Side-chain changes in a minibinder against MoaE

The target is molybdenum cofactor biosynthesis protein MoaE from Chloroflexota, modelled with this sequence: MIIITENIINIQEHINESNDSSSGSLLIFCGTTRDNNLGKSVDYLEYESYIDMAKLKLKEIADFSISKWGLNNLKIIHRIGKIEISEISLLIIASSPHRNESFRAIEYIVSELKKTVPIWKKEYYSDGESWIGSPDNPN

The starting design is a minibinder of 66 residues: QPPRYRFSKDLYFQKDDEALELFLAHFRRRFESPDMTVDAVERDGVVRVEIRKNGDLVGEMSLHLN

This is the structural model for those sequences.
Amino acid sequence: MIIITENIINIQEHINESNDSSSGSLLIFCGTTRDNNLGKSVDYLEYESYIDMAKLKLKEIADFSISKWGLNNLKIIHRIGKIEISEISLLIIASSPHRNESFRAIEYIVSELKKTVPIWKKEYYSDGESWIGSPDNPN
Amino acid sequence: QPPRYRFSKDLYFQKDDEALELFLAHFRRRFESPDMTVDAVERDGVVRVEIRKNGDLVGEMSLHLN
Repeated sequence: MIIITENIINIQEHINESNDSSSGSLLIFCGTTRDNNLGKSVDYLEYESYIDMAKLKLKEIADFSISKWGLNNLKIIHRIGKIEISEISLLIIASSPHRNESFRAIEYIVSELKKTVPIWKKEYYSDGESWIGSPDNPN
Repeated sequence: QPPRYRFSKDLYFQKDDEALELFLAHFRRRFESPDMTVDAVERDGVVRVEIRKNGDLVGEMSLHLN
């Protein structure tokens, strides 16, 4: 299941919906908002997306991951719009018969999401009003 | 006054996929306005995109062909 939403992500609700008695592991990854980047204070984030393309790319990543690692369940939820410091922007829930497949799947999903999915973040700073170069922040 | 936000992104596309051109067209529709410019220059298989607000750089993207 792929979700791109402006709503706050309810982690517990998604965990409850991922009930699967045939799995020996349930792995949860949360992408959270840092309050600092490159020595500057970040006030908040705003995520933007080319939503239609992002959904297609996420579906490709999900389908590959399910097939490669034999996942029983996979949810990828990305929040867009304004996101406060320490709020989550990304939730991945993966279940599999044995935990190693879920670990490897989540590592792949996060890596490919950052490389191929057209979701980008705007970082709003409390000081330093000018952009001073290319941040080494691949999101 | 300088912009209060910044962004940067590296995005990877496959060579035979029209997705890069679709993304760039979407991106221009999103950001081009009387006070915002989008400049894209291809070099060595990378399309470098710079976004400026009133001349100030506010964002950049590198669109890579795999």

The site centres on a target strand running from Ile119 to Tyr124, with neighbouring loop and helix residues. The binder's first strand and the loop before it lie along this stretch, making backbone hydrogen bonds to target Lys115, Glu123 and Tyr125. The binder's first helix covers target Tyr50, Met53, Pro118 and Trp120. All structures and binding effects described here come from computation, and none has been measured in the laboratory. Each variant changes the binder and is compared with the baseline, the best design up to that point.

1. Arg6Gly, in the first strand, is expected to reduce affinity greatly. The backbone hydrogen bond to target Glu123 survives, but side-chain packing against target Tyr125 and Trp131 disappears. That loss probably matters, and glycine's flexibility may also loosen the strand.

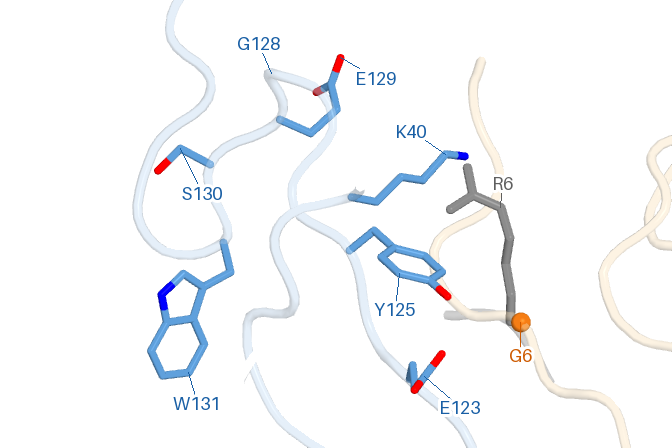
Arg6Gly near target Glu123, Tyr125 and Trp131, with the old side chain in gray, the new in orange and target residues in blue. Each close-up shows one of several predicted models, with close polar atoms joined by dashes; only those that persist from model to model count as bonds in the text.

2. Phe31Gly with Asp56Phe increases predicted affinity, and both changes enter the baseline. Binder Phe31, in the first helix, only grazes target Glu48 and Trp120, and glycine makes no lasting contact. Neither residue at position 56, in the fourth strand, engages the target. Elsewhere, binder Arg4 adds a hydrogen bond to the backbone of target Tyr125, and binder Arg30 no longer lies near the like-charged target Lys122. The benefit may therefore be indirect, and cannot be assigned to either change.

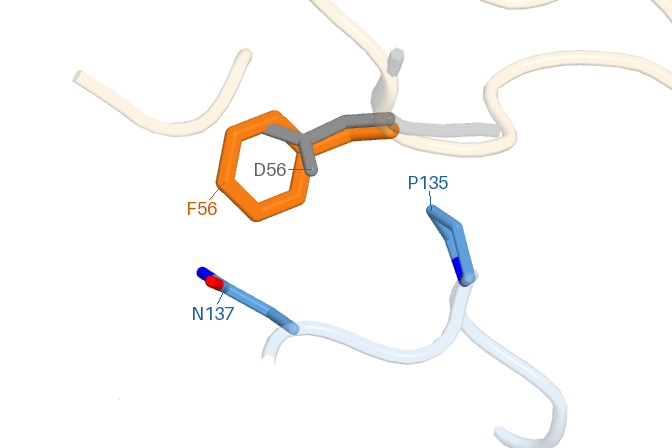
Asp56Phe, shown with target Pro135 and Asn137.

3. Phe56Val with Met61Phe ranks far worse. Of these fourth-strand residues, only Met61 rests on the target in the baseline, at Trp120, and the variant cannot be placed reliably. A rigid ring may fit there less well than flexible methionine, although the valine could also be responsible.

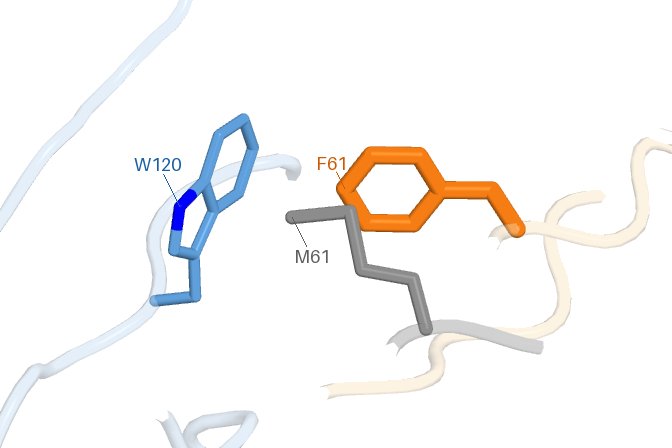
Met61Phe beside target Trp120.

4. Arg4Phe with Asp10Tyr brings a large predicted loss, leaving the binding mode uncertain. In the baseline, binder Arg4 forms a salt bridge with target Asp43 and a side-chain hydrogen bond to the backbone of target Tyr125, neither of which phenylalanine can supply. Binder Asp10 only brushes target Lys114 and Lys115. This variant does not separate the two effects.

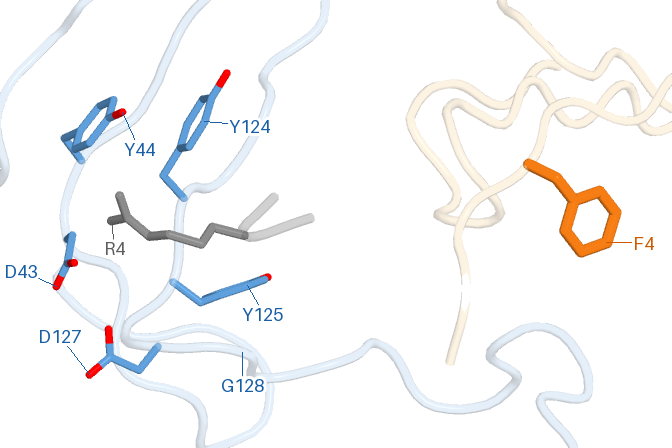
Arg4Phe, laid onto the earlier design's pose, near target Asp43, Tyr125 and Asp127.

5. Leu11Ser makes predicted binding much weaker. This first-strand leucine nestles against target Thr116 and Pro118, and with serine no dependable complex emerges. A small polar side chain probably cannot cover the nonpolar surface that these residues offer.

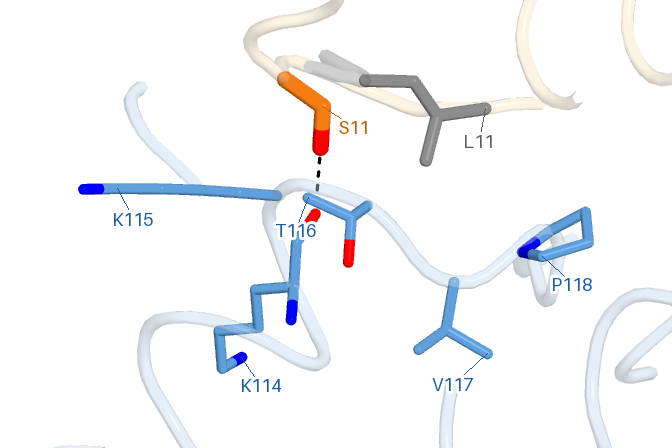
Leu11Ser beside target Thr116, Val117 and Pro118.

6. Arg4Trp leaves predicted affinity about the same and is not carried forward. Tryptophan keeps the backbone pairing with target Tyr125 but gives up arginine's side-chain bonds, including the bridge to target Asp43. Instead it lies against target Asp127, Gly128 and Trp131, while binder Tyr5 gains a backbone hydrogen bond to that same Trp131. The new contacts appear to offset the lost ones.

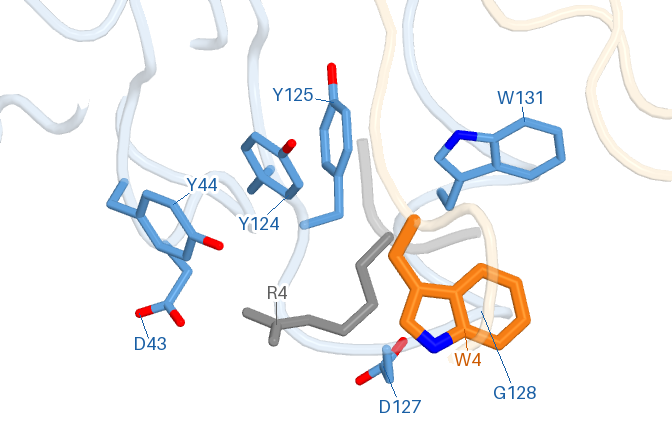
Arg4Trp among target Asp43, Tyr125, Asp127, Gly128 and Trp131.

7. With Arg6Ser and Leu11Trp, predicted affinity decreases sharply, and the binder has no well-defined position. Serine is probably too short to replace arginine against target Tyr125 and Trp131, while tryptophan may crowd the leucine's place at target Thr116 and Pro118. Either change could account for the result.

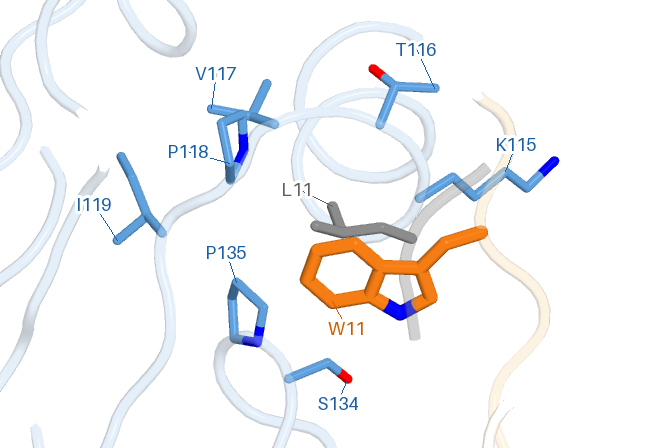
Leu11Trp near target Thr116, Val117, Pro118 and Ile119.

8. Arg6Leu with Phe56Ile ranks far below the baseline. Leucine only skims target Lys121, Lys122, Glu123 and Tyr125, losing both arginine's aromatic packing and its backbone hydrogen bond. Binder position 56 has no stable contact before or after. Hydrophobicity alone seems insufficient at position 6, though the isoleucine may contribute to the loss.

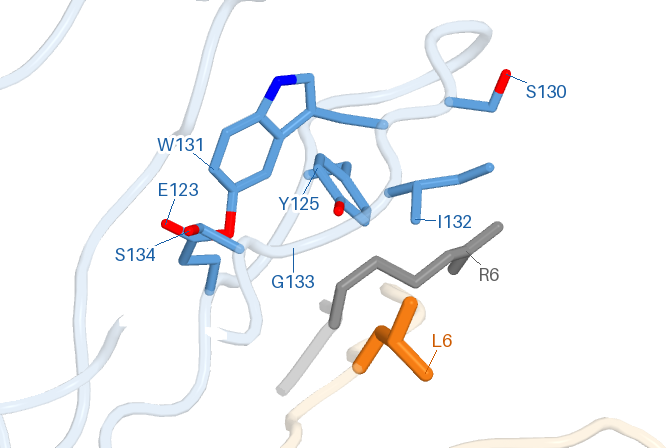
Arg6Leu with target Glu123, Tyr125 and Trp131.

9. Ala19Tyr with Phe56Leu is expected to reduce affinity. In the first helix, tyrosine turns alanine's marginal contact with target Met53 and Lys57 into full packing, and binder Asp17 gains a salt bridge to that lysine. Position 56 still has no lasting contact. The added interactions do not explain the loss, and show that more contact need not improve a design.

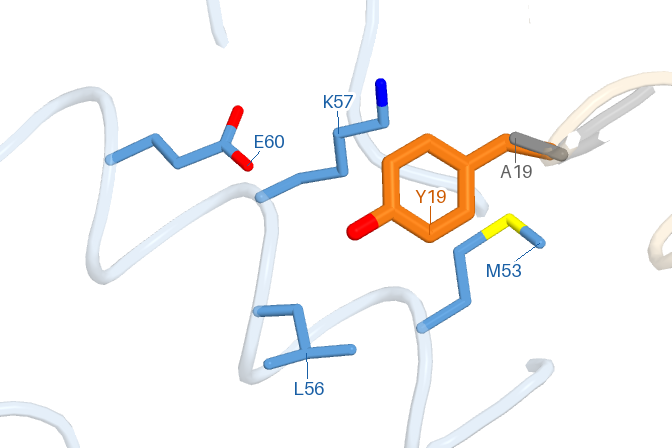
Ala19Tyr beside target Met53 and Lys57.

10. Lys9His with Tyr12Arg gives much weaker predicted binding and no trustworthy arrangement of the complex. In the baseline, binder Lys9 lies against target Trp120 and hydrogen bonds to the backbone of target Lys114 and Ile119, while binder Tyr12 pairs with and rests on target Lys115. Histidine may lack lysine's reach, and arginine would put positive charge beside a target lysine, but neither effect is isolated.

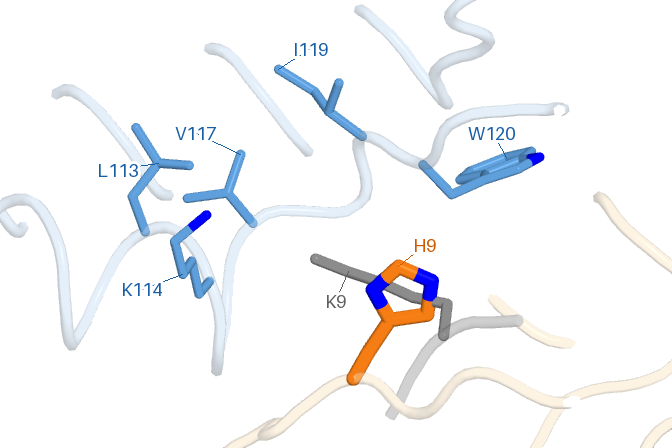
Lys9His, superimposed on the earlier design's pose, with target Lys114, Ile119 and Trp120.

11. Tyr12Asp with Leu57Ile produces a large predicted loss. Aspartate retains the backbone hydrogen bond to target Lys115 but loses the packing against it, and the binder shifts. Neither residue at binder position 57 holds a target contact. A ring along the lysine's carbon chain may be worth more than an opposite charge, although the second change clouds this inference.

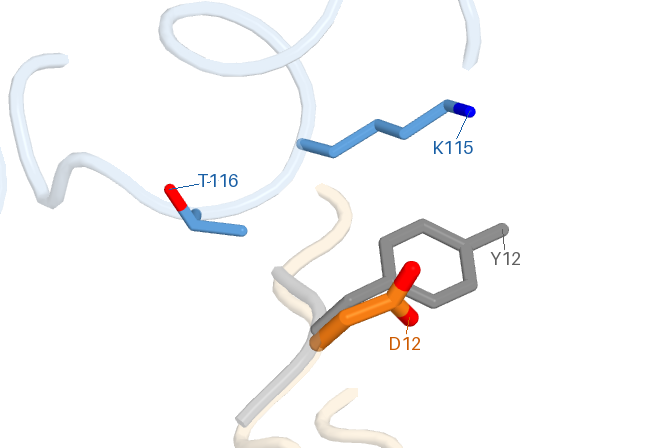
Tyr12Asp next to target Lys115 and Thr116.

12. Leu57Met ranks about level with the baseline, which keeps leucine. This fourth-strand position goes from no stable contact to a faint one with target Asp136, consistent with a conservative exchange at the edge of the interface.

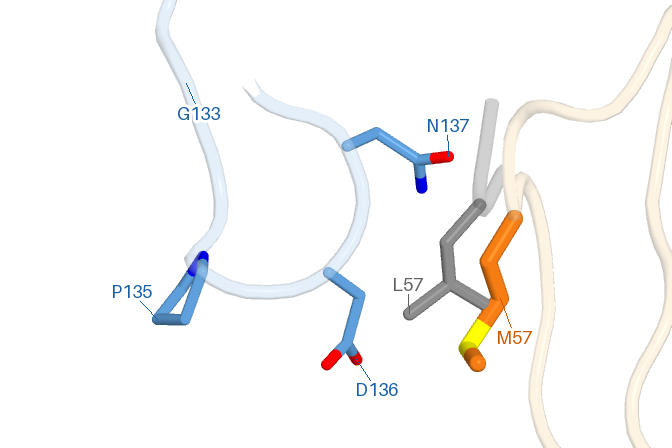
Leu57Met with target Pro135, Asp136 and Asn137.

13. Arg4Phe alone greatly decreases predicted affinity, and the binder cannot be positioned with confidence. This change thus suffices for a loss like that of variant 4. Since tryptophan is tolerated, the bridge to target Asp43 is not indispensable. Phenylalanine presumably surrenders arginine's polar bonds without the compensating contacts of the larger ring.

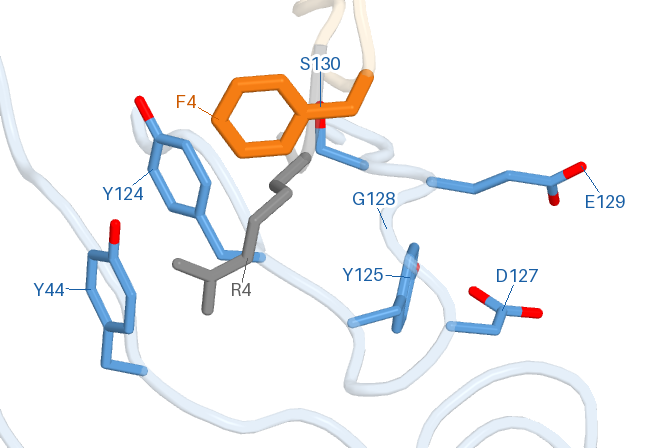
Arg4Phe near target Tyr124, Tyr125, Asp127 and Gly128.

14. Arg52Tyr, in the third strand, weakens predicted binding. Neither side chain makes a persistent contact with the target, so the interface offers no explanation.

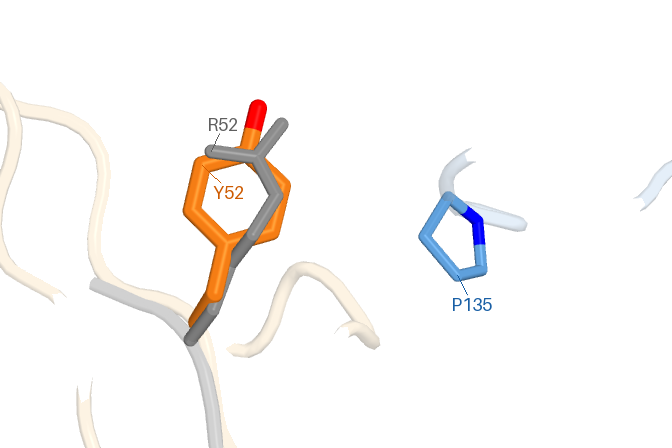
Arg52Tyr, shown with target Pro135.

15. Phe27Leu is expected to enhance affinity and joins the baseline. This first-helix position loses its packing against target Trp120. Elsewhere, binder Gln14 gains a hydrogen bond to target Glu112, while binder Arg30 again approaches the like-charged target Lys122. The smaller side chain may let the binder settle more favorably, but these mixed contacts do not establish a cause.

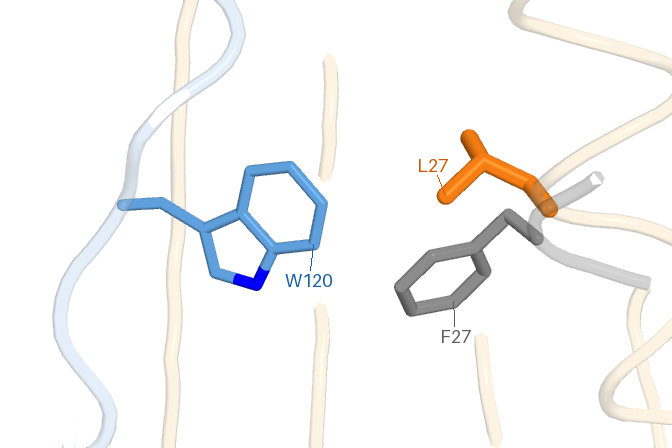
Phe27Leu with target Trp120.

16. Asp35Asn with Phe56Gln ranks far worse than the new baseline, and its placement is unresolved. Binder Asp35, in a loop, has no regular target contact, and binder Phe56 now lightly touches target Trp131. Such sparse contacts do not explain the loss. Every replacement of Phe56 accompanies a worse ranking, but always alongside another change.

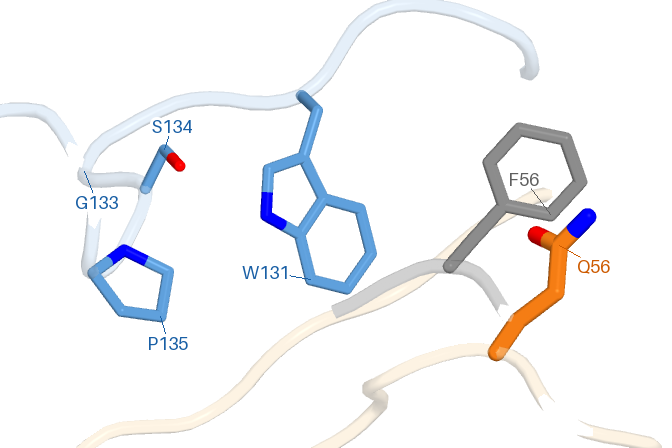
Phe56Gln near target Trp131, Gly133, Ser134 and Pro135.

17. For Leu11Arg, predicted affinity falls steeply. Leucine sits against target Thr116, Val117 and Pro118 in the baseline, whereas arginine yields no reliable binding mode. Together with the serine variant, this suggests that the patch needs a nonpolar partner and accepts neither a small polar group nor a long charged one.

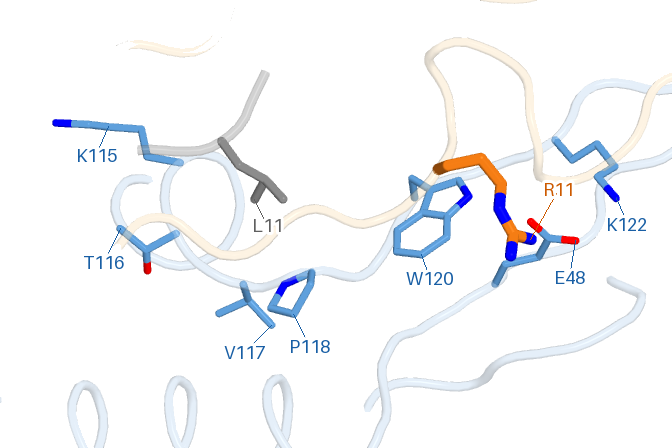
Leu11Arg, overlaid on the earlier design's pose, with target Thr116, Val117 and Pro118.

18. Leu22Thr leaves predicted binding essentially unchanged and is not retained. In the first helix, threonine packs against target Tyr50 and Met53, which leucine only grazes, and binder Arg4 gains packing with target Asp127. These extra contacts bring no evident advantage.

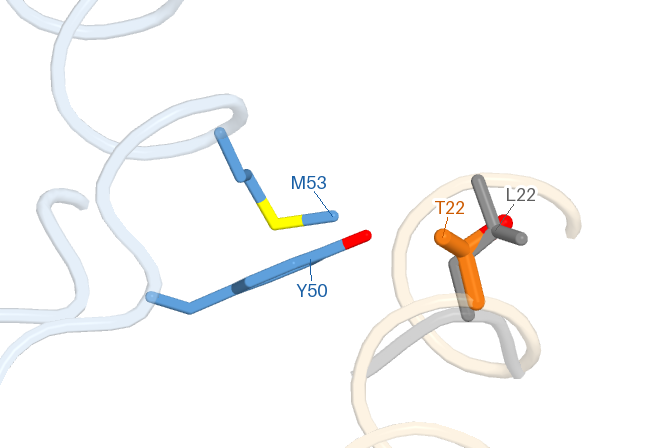
Leu22Thr beside target Tyr50 and Met53.

The best design is variant 15, which carries Phe27Leu, Phe31Gly and Asp56Phe. It ranks far better than the start and has a confidently predicted interface. Its sequence is: QPPRYRFSKDLYFQKDDEALELFLAHLRRRGESPDMTVDAVERDGVVRVEIRKNGFLVGEMSLHLN

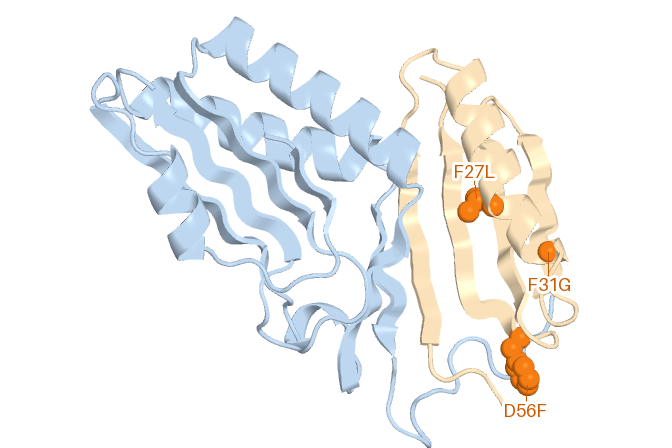
The whole final complex, with the target in pale blue, the binder in pale orange and side chains that differ from the start as orange spheres.

Against this target, the predictions favor a binder whose first strand and adjoining loop pair with the target backbone and reinforce that pairing with side chains. Binder position 4 suits arginine, which bridges to target Asp43 and Asp127 in the final design, or tryptophan, which substitutes packing. Position 6 favors arginine against target Tyr125, and position 11 favors leucine against target Thr116 to Pro118. Paired changes give weaker support for keeping binder Lys9 with its long reach to the target backbone, aromatic Tyr12, flexible Met61 and Phe56. Binder Tyr5, Phe7, Phe23 and His26 supply further ring packing, and Arg30 bridges to target Glu48, though none of these is varied.

In the first helix, the predictions prefer leucine to phenylalanine at position 27, and favor glycine at 31 in combination with phenylalanine at 56. They argue most clearly against phenylalanine at 4, glycine at 6, and serine or arginine at 11, each of which is enough by itself to cause a large predicted loss of affinity.